# Reviewing a minibinder against a LytTr DNA-binding domain protein

The target was a LytTr DNA-binding domain protein from Prevotellaceae.

Target sequence, possibly a single domain of the protein: MENKLCFSVYGELYVVDLDRMLYFEADDHYTHVYYSSGTHFMIPFGLAKVEAALSNKGRAGDAFLRLGRKYIVNIRRVFHVNAVKQVAVLADDHGTNYTLRLPKPVLRMLMEDISGKPQITTTQS

Starting binder sequence: NAEAEFRFFLTMSPEEKKHHVEYRKKQYQWQARGGGNIPVIPPQLSDFNVAAATPEERADLVEFLEPFRNQ

Here is the predicted structure of the unmutated complex.
């Protein structure tokens, strides 16, 4: 299934729908998975292995952006970015917000990747 | 179910067993602090046929159960 990512973990299987995936967070050589409706679990794979698996998922995987050493983020779930306050906020379909603290250069890269050109702006051009 | 998980553990190399034990230890400690929301049900010694196990399998069982020590 193109839209699904599976983690086989010592006889357990986790199946995530990539459309509902929020972000992955590195924890040494483990990864924390933040999934829809507050689901949160840890897998014994490093972030590089997760990134490689996503690269094999075609268009569904292309929505996932590596942000530094610590995060892989579903850019389709990004709700708010504030580079000054060093936060990015993701939202699921149920109104739960997920706040990531990120360096300003990483957040500026994220802003450029998502929008390129804001649709509605306060900037006087 | 616990017995099947142990039999899978027995197929692992020594390094894989070490990494498995480290992962389960971290996972269980993290969950004990309120982390995550998928419960890990700790295996108990009574889940296993210890009498039928070889000495090597008994040593592996001790290692397998180590993450859940201090019942």
């Amino acid at each position: 299934m193109e839209n699904k990512l599976c983690f086989s973990v010592y006889g357990e299987l986790y199946v995530v729908d990539l459309d509902r995936m929020l972000y992955f967070e590195a924890d040494d050589h483990y990864t924390h998975v933040y999934y829809s409706s507050g689901t949160h679990f840890m897998i014994p794979f490093g972030l590089a292995k997760v990134e490689a698996a996503l690269s094999n998922k075609g268009r569904a995987g292309d929505a996932f952006l590596r942000l530094g050493r610590k995060y892989i983020v579903n850019i389709r779930r990004v709700f708010h970015v504030n580079a000054v306050k060093q936060v990015a906020v993701l939202a699921d379909d149920h109104g739960t917000n997920y706040t990531l603290r990120l360096p300003k250069p990483v957040l500026r890269m994220l802003m450029e990747d998502i929008s390129g050109k804001p649709q509605i702006t306060t900037t006087q051009s | 179910n616990a017995e099947a998980e142990f039999r899978f553990f027995l197929t692992m190399s020594p390094e894989e067993k070490k990494h498995h034990v480290e992962y389960r230890k971290k996972q269980y400690q993290w969950q004990a602090r309120g982390g995550g929301n998928i419960p890990v049900i700790p295996p108990q010694l009574s889940d296993f046929n210890v009498a039928a196990a070889t000495p090597e399998e008994r040593a592996d069982l001790v290692e397998f159960l180590e993450p859940f020590r201090n019942q």

All structures and binding effects described here were predicted by a model, and experiments might show something different.

## The charged contacts and the loop after helix 2

The first mutant combined R24→E and I38→V. In the starting design, which served as the current lead, R24 on helix 2 formed a salt bridge with target E12, and loop residue I38 lay against target Y14 and F41. The pair was predicted to be damaging. No reliable binding pose emerged, so the explanation is an inference: glutamate may have repelled target E12, and the shorter valine may have covered less of the aromatic rings.

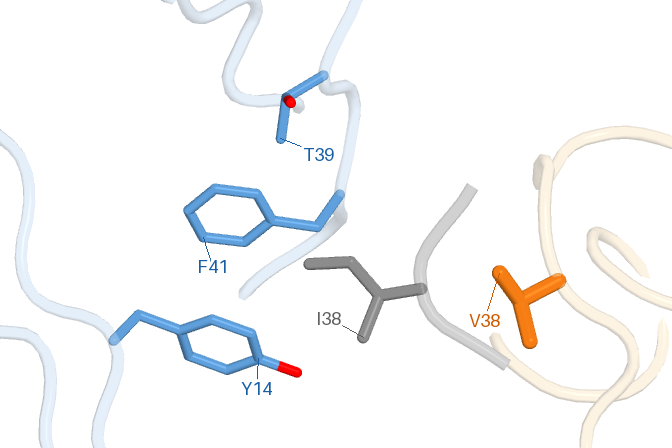
I38→V laid onto the earlier design's pose near target Y14, T39 and F41, with the old side chain gray, the new one orange and target residues blue. These views use one predicted model apiece and draw its polar contacts as dashes; the description keeps to bonds found in a majority of the models.

H20→D and K26→E came next. Binder H20 had rested on target Y10, while K26 had paired with target D27 and leaned on target Y30 and M42. The modelled interface deteriorated, and the binder could not be placed with confidence. A carboxylate facing target D27 and poorer cover for target Y10 were both plausible causes.

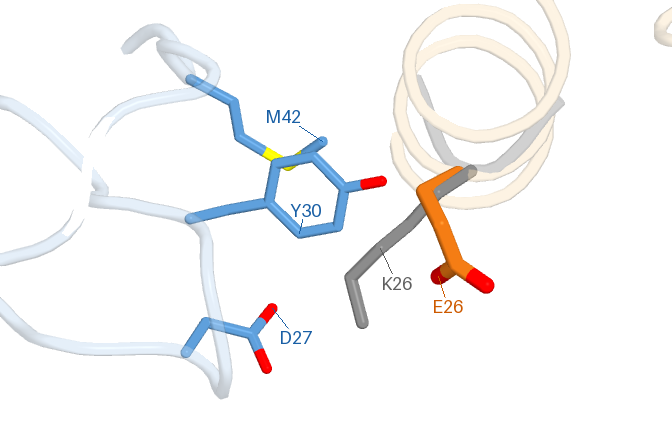
K26→E with target D27, Y30 and M42.

N37→T changed a loop residue that had touched target T39 and hydrogen-bonded to the backbone of target G38 and H40. The result was a predicted gain, and this mutant became the current lead. Threonine gave up the bond to G38 but kept the T39 contact and the bonds to H40, including the backbone-to-backbone one. Elsewhere, binder F8 picked up target G11. As a β-branched residue, threonine favors an extended backbone, which may have suited a loop running along a target strand.

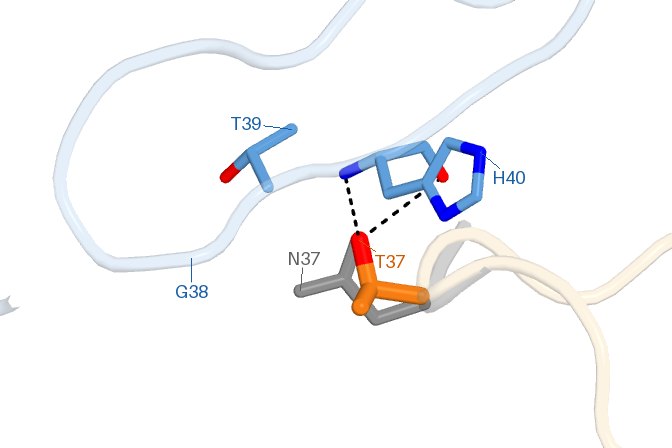
N37→T beside target G38, T39 and H40.

## The face of helix 2

Y23→I replaced a binder tyrosine that had nestled among target V9, Y10, Y30, M42, I43 and P44 and hydrogen-bonded to the M42 backbone. The modelled interface deteriorated sharply, leaving no dependable pose. Isoleucine is hydrophobic, but it probably could not fill the space of the ring, and it has no hydroxyl to offer the target backbone.

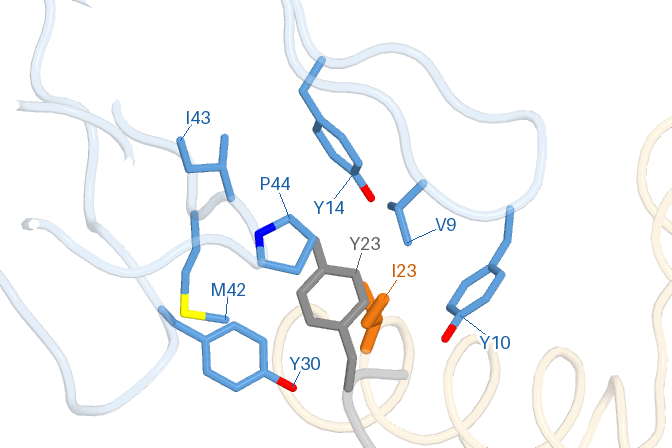
Y23→I among target V9, Y10, Y14, Y30, M42, I43 and P44.

Another mutant joined Y23→F, in that same pocket, to W30→Y. Binder W30 had spread across target H32, H40, F41 and M42. A large predicted loss followed. F23 kept the tyrosine's packing partners but lacked its hydrogen bond. The new binder Y30 still met target H32 and H40, even hydrogen-bonding to the latter, yet no longer reached F41 or M42. Binder R24 gained contact with target Y10, while binder T37 lost its packing on target T39. Either the missing hydroxyl or the smaller ring could have been responsible.

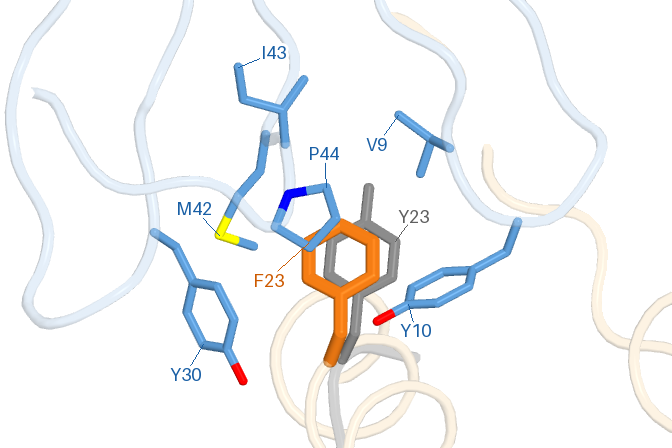
Y23→F with target V9, Y10, Y30, M42, I43 and P44.

E22→A and Q27→H altered two helix residues: E22 had grazed target Y30, and Q27 had brushed target Y14 and M42. Together they were predicted to be damaging. A22 remained marginal and H27 settled against target M42, so the contacts did not explain the loss.

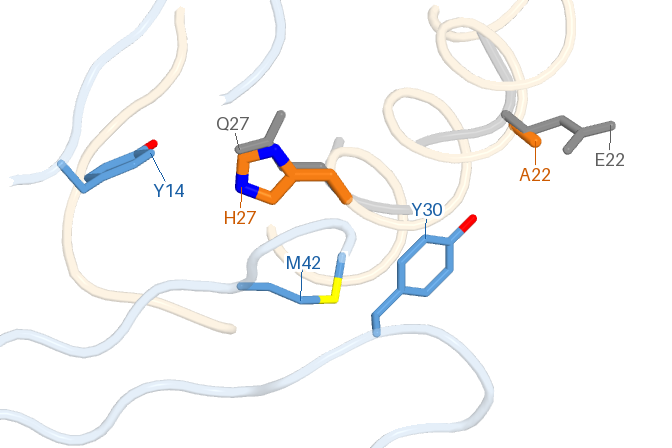
Q27→H and E22→A near target Y14, Y30 and M42.

E16→P, at a residue in faint contact with target Y10, was paired with K26→Q, at the lysine bridging to target D27. The predicted loss was large, and the binder's position became uncertain. Proline may have disturbed the early part of helix 2, and glutamine could not supply the lysine's charge, but the two effects were not separated.

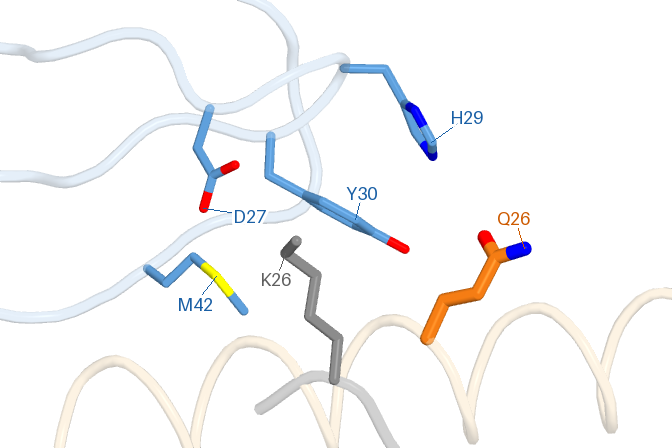
K26→Q laid onto the earlier design's pose, with target D27, H29, Y30 and M42.

Y23→A and Q27→M changed both the tyrosine bonded to the backbone of target M42 and the glutamine skirting target Y14 and M42. This mutant was predicted to be severely damaging and gave no trustworthy pose. Alanine presumably left the tyrosine's pocket empty, and a methionine one turn along the helix did not compensate.

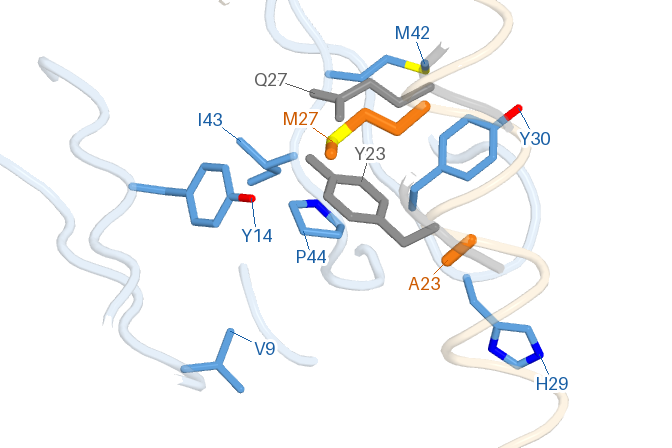
Y23→A and Q27→M with target V9, Y14, H29, Y30, M42, I43 and P44.

H19→E replaced a histidine at the fringe of target Y10. It was predicted to be tolerated, with little change either way, and the current lead stood. Glutamate made the same glancing contact, suggesting that the interface depended little on this side chain.

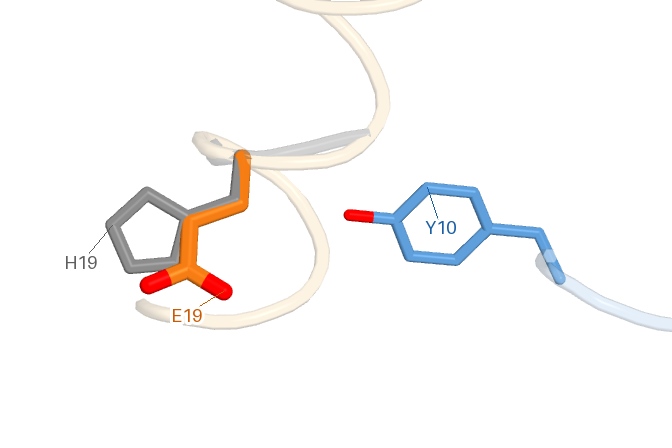
H19→E beside target Y10.

Y23→W put a larger ring where tyrosine had sat between target V9, Y10, Y30 and the M42 to P44 stretch. The modelled interface deteriorated. Tryptophan kept those neighbors but lost the hydrogen bond to the target M42 backbone, and binder F8 parted from target G11. The loss was milder than with isoleucine, suggesting that an aromatic ring did part of tyrosine's job and that its hydroxyl or exact shape did the rest.

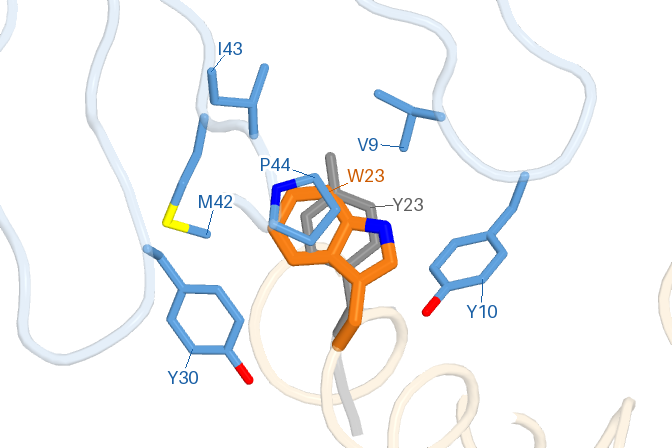
Y23→W among target V9, Y10, Y30, M42, I43 and P44.

## Helices 1 and 2 around the target's aromatic residues

F8→L was combined with H19→E. On helix 1, F8 had covered target Y10 and G11, whereas H19 had only skimmed Y10. The modelled interface improved, and both mutations joined T37 in the current lead. L8 packed against target Y10 alone, E19 stayed peripheral, and binder E5 no longer sat close to the like-charged target E12. Since H19→E had been neutral by itself, leucine was the likelier contributor, perhaps by letting helix 1 settle with less charge repulsion.

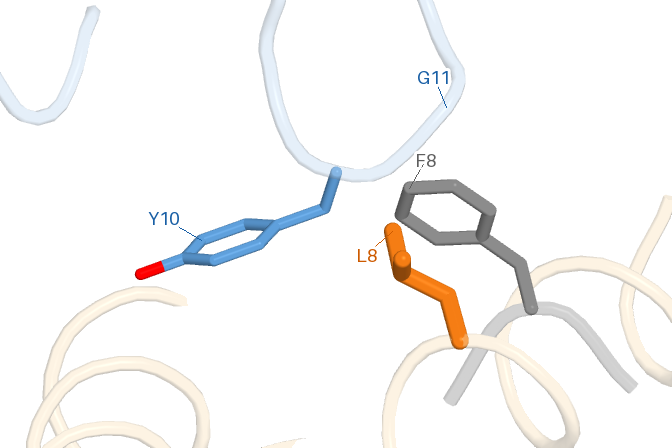
F8→L with target Y10 and G11.

Y23→L was tested on this background, where Y23 retained its pocket contacts and also made a hydrogen bond from its own backbone to target Y30. The outcome was a large predicted loss, with no well-defined pose. Leucine fared like isoleucine despite suiting helices better, which pointed to the missing ring and hydroxyl rather than to β-branching.

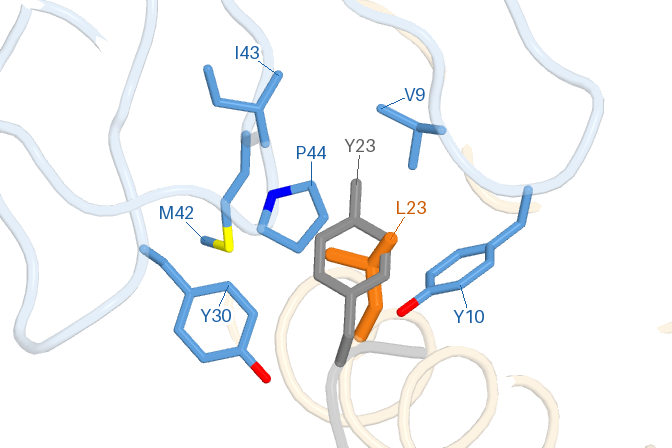
Y23→L with target V9, Y10, Y30, M42, I43 and P44.

Y23→F then returned alongside W30→F, altering the tyrosine bonded to target M42 and the tryptophan spanning target H32, H40, F41 and M42. The combination was predicted to be damaging. F23 kept its backbone bond to target Y30 but lost target V9 and the bond to M42, while F30 reached only target H32 and H40. As with tyrosine at position 30, a single ring seemed too small for the whole patch, though neither mutation was tested alone.

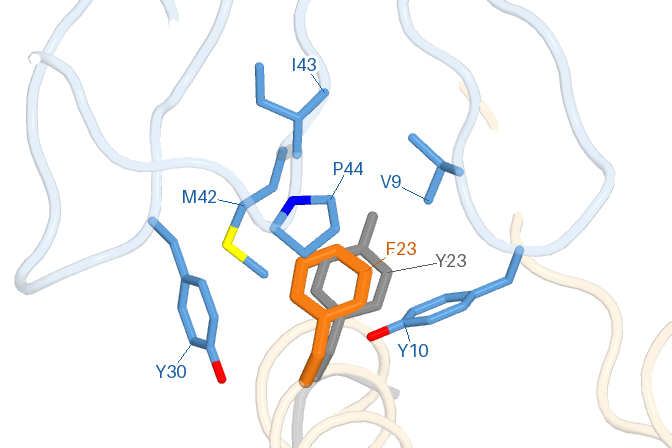
Y23→F among target V9, Y10, Y30, M42, I43 and P44.

E22→D and A32→K changed a glutamate that had lightly touched target Y30 and an alanine with no consistent target contact. They were predicted to be advantageous and were carried into the current lead. D22 still only grazed target Y30, and K32 found no lasting partner, so direct contacts did not account for the gain. A shift in the helix's charge balance was one possibility.

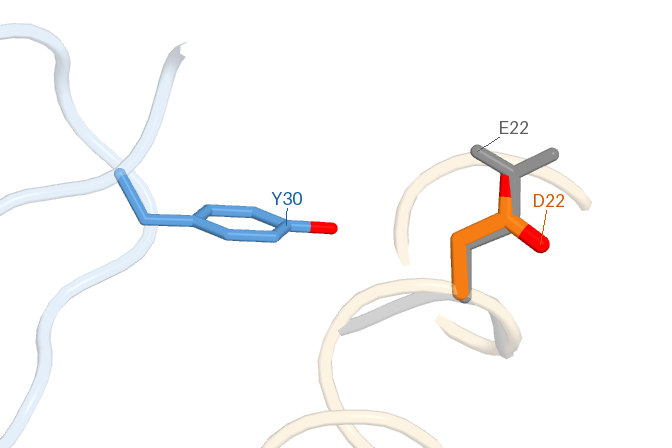
E22→D beside target Y30.

In the next mutant, L8→M replaced the leucine on target Y10, and W30→I replaced the tryptophan over target H32, H40, F41 and M42. The modelled interface deteriorated greatly. M8 stayed on Y10, but I30 held only H40 and M42. Binder K26 lost its salt bridge to target D27, and binder T37 its hydrogen bonds to target H40, while binder E19 and D22 formed new ones to target Y30. Such widespread changes suggested that the binder had shifted, plausibly for lack of the broad indole ring, although methionine's share was unknown.

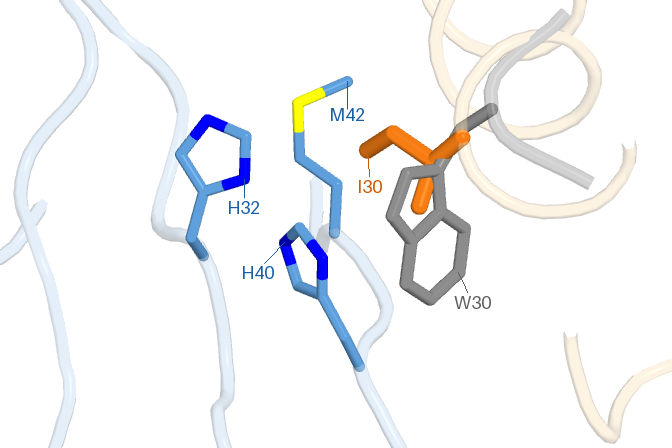
W30→I with target H32, H40 and M42, the old binder laid onto the new pose.

## The rim near target Y10 and D27

L8→I exchanged the leucine resting on target Y10 for its isomer. The modelled interface was essentially unchanged, and the current lead kept L8. Isoleucine made only light contact with target Y10 and G11, implying that close packing here was not critical.

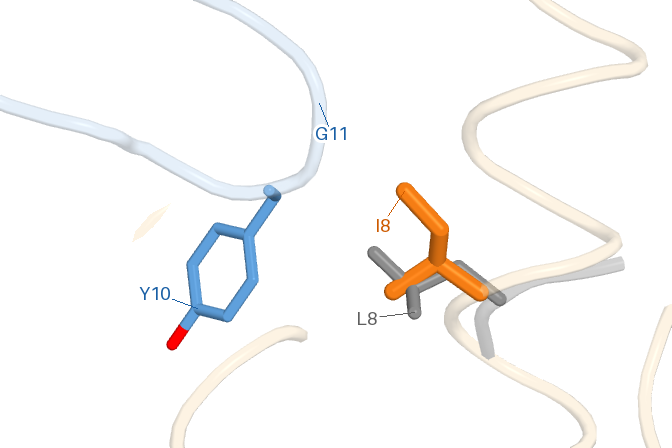
L8→I near target Y10 and G11.

E5→G removed a helix 1 side chain that had also lain against target Y10. The mutation was predicted to be tolerated but was not carried forward. Glycine made no persistent contact, so the glutamate's packing had probably contributed little overall.

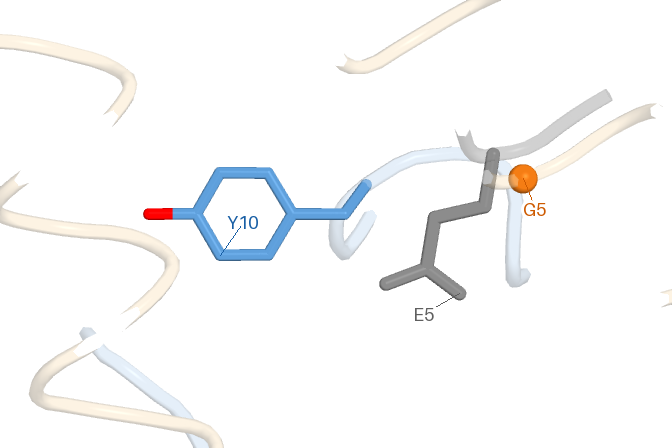
E5→G beside target Y10.

E19→D shortened a residue at the edge of target Y10, and K26→V replaced the lysine that had engaged target D27, Y30 and M42. There was no clear predicted gain or loss, and the current lead stayed. D19 remained marginal, while V26 lost the salt bridge but still packed against target Y30 and M42. The bridge therefore appeared dispensable in this background. The earlier losses with glutamate and glutamine may have reflected their polar ends or the mutations that accompanied them.

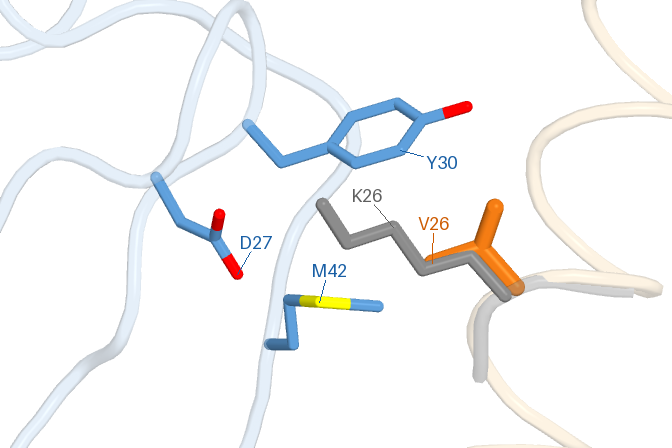
K26→V with target D27, Y30 and M42.

## The whole interface

The best design of the series carried F8→L, H19→E, E22→D, A32→K and N37→T. It showed a large predicted gain over the start, and its interface was modelled with confidence.

Its sequence: NAEAEFRLFLTMSPEEKKEHVDYRKKQYQWQKRGGGTIPVIPPQLSDFNVAAATPEERADLVEFLEPFRNQ

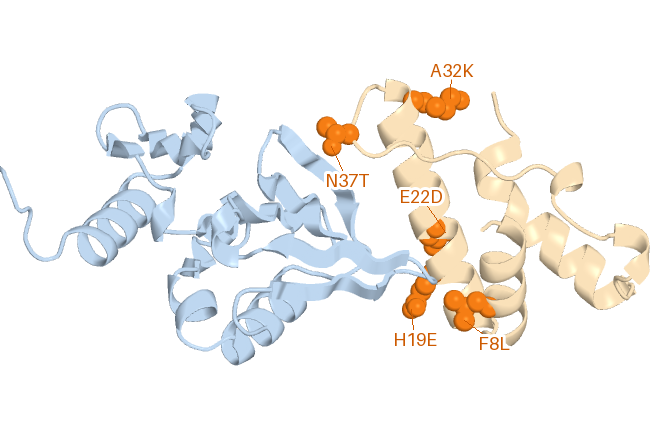
The whole final complex, with the target pale blue, the binder pale orange and the side chains that differ from the start as orange spheres.

Above all, the predictions favored tyrosine at binder position 23, with its ring among target V9, Y10, Y30, M42, I43 and P44 and its hydroxyl on the M42 backbone. They also favored tryptophan at 30 to span target H32 and H40 to M42, although it was only ever replaced alongside another mutation. In the binder's loop, threonine was preferred to asparagine at 37, where the backbone paired with target H40.

Around target Y10, the favored arrangement kept binder M12 and H20, with leucine or isoleucine at 8, while positions 5 and 19 allowed some variation. Binder R24 against target E12 and binder I38 on target Y14 and F41 looked worth keeping, on the evidence of one double mutant. Position 26 accepted lysine or valine, both offering nonpolar packing to target Y30 and M42. Binder D22 and K32 were favored as a pair, for no evident reason.

The predictions argued most clearly against aliphatic residues at 23, and even other aromatics fell short there. With the caution due to paired mutations, they also argued against smaller side chains at 30, acidic residues at 20, 24 and 26, P16 with Q26, and A22 with H27.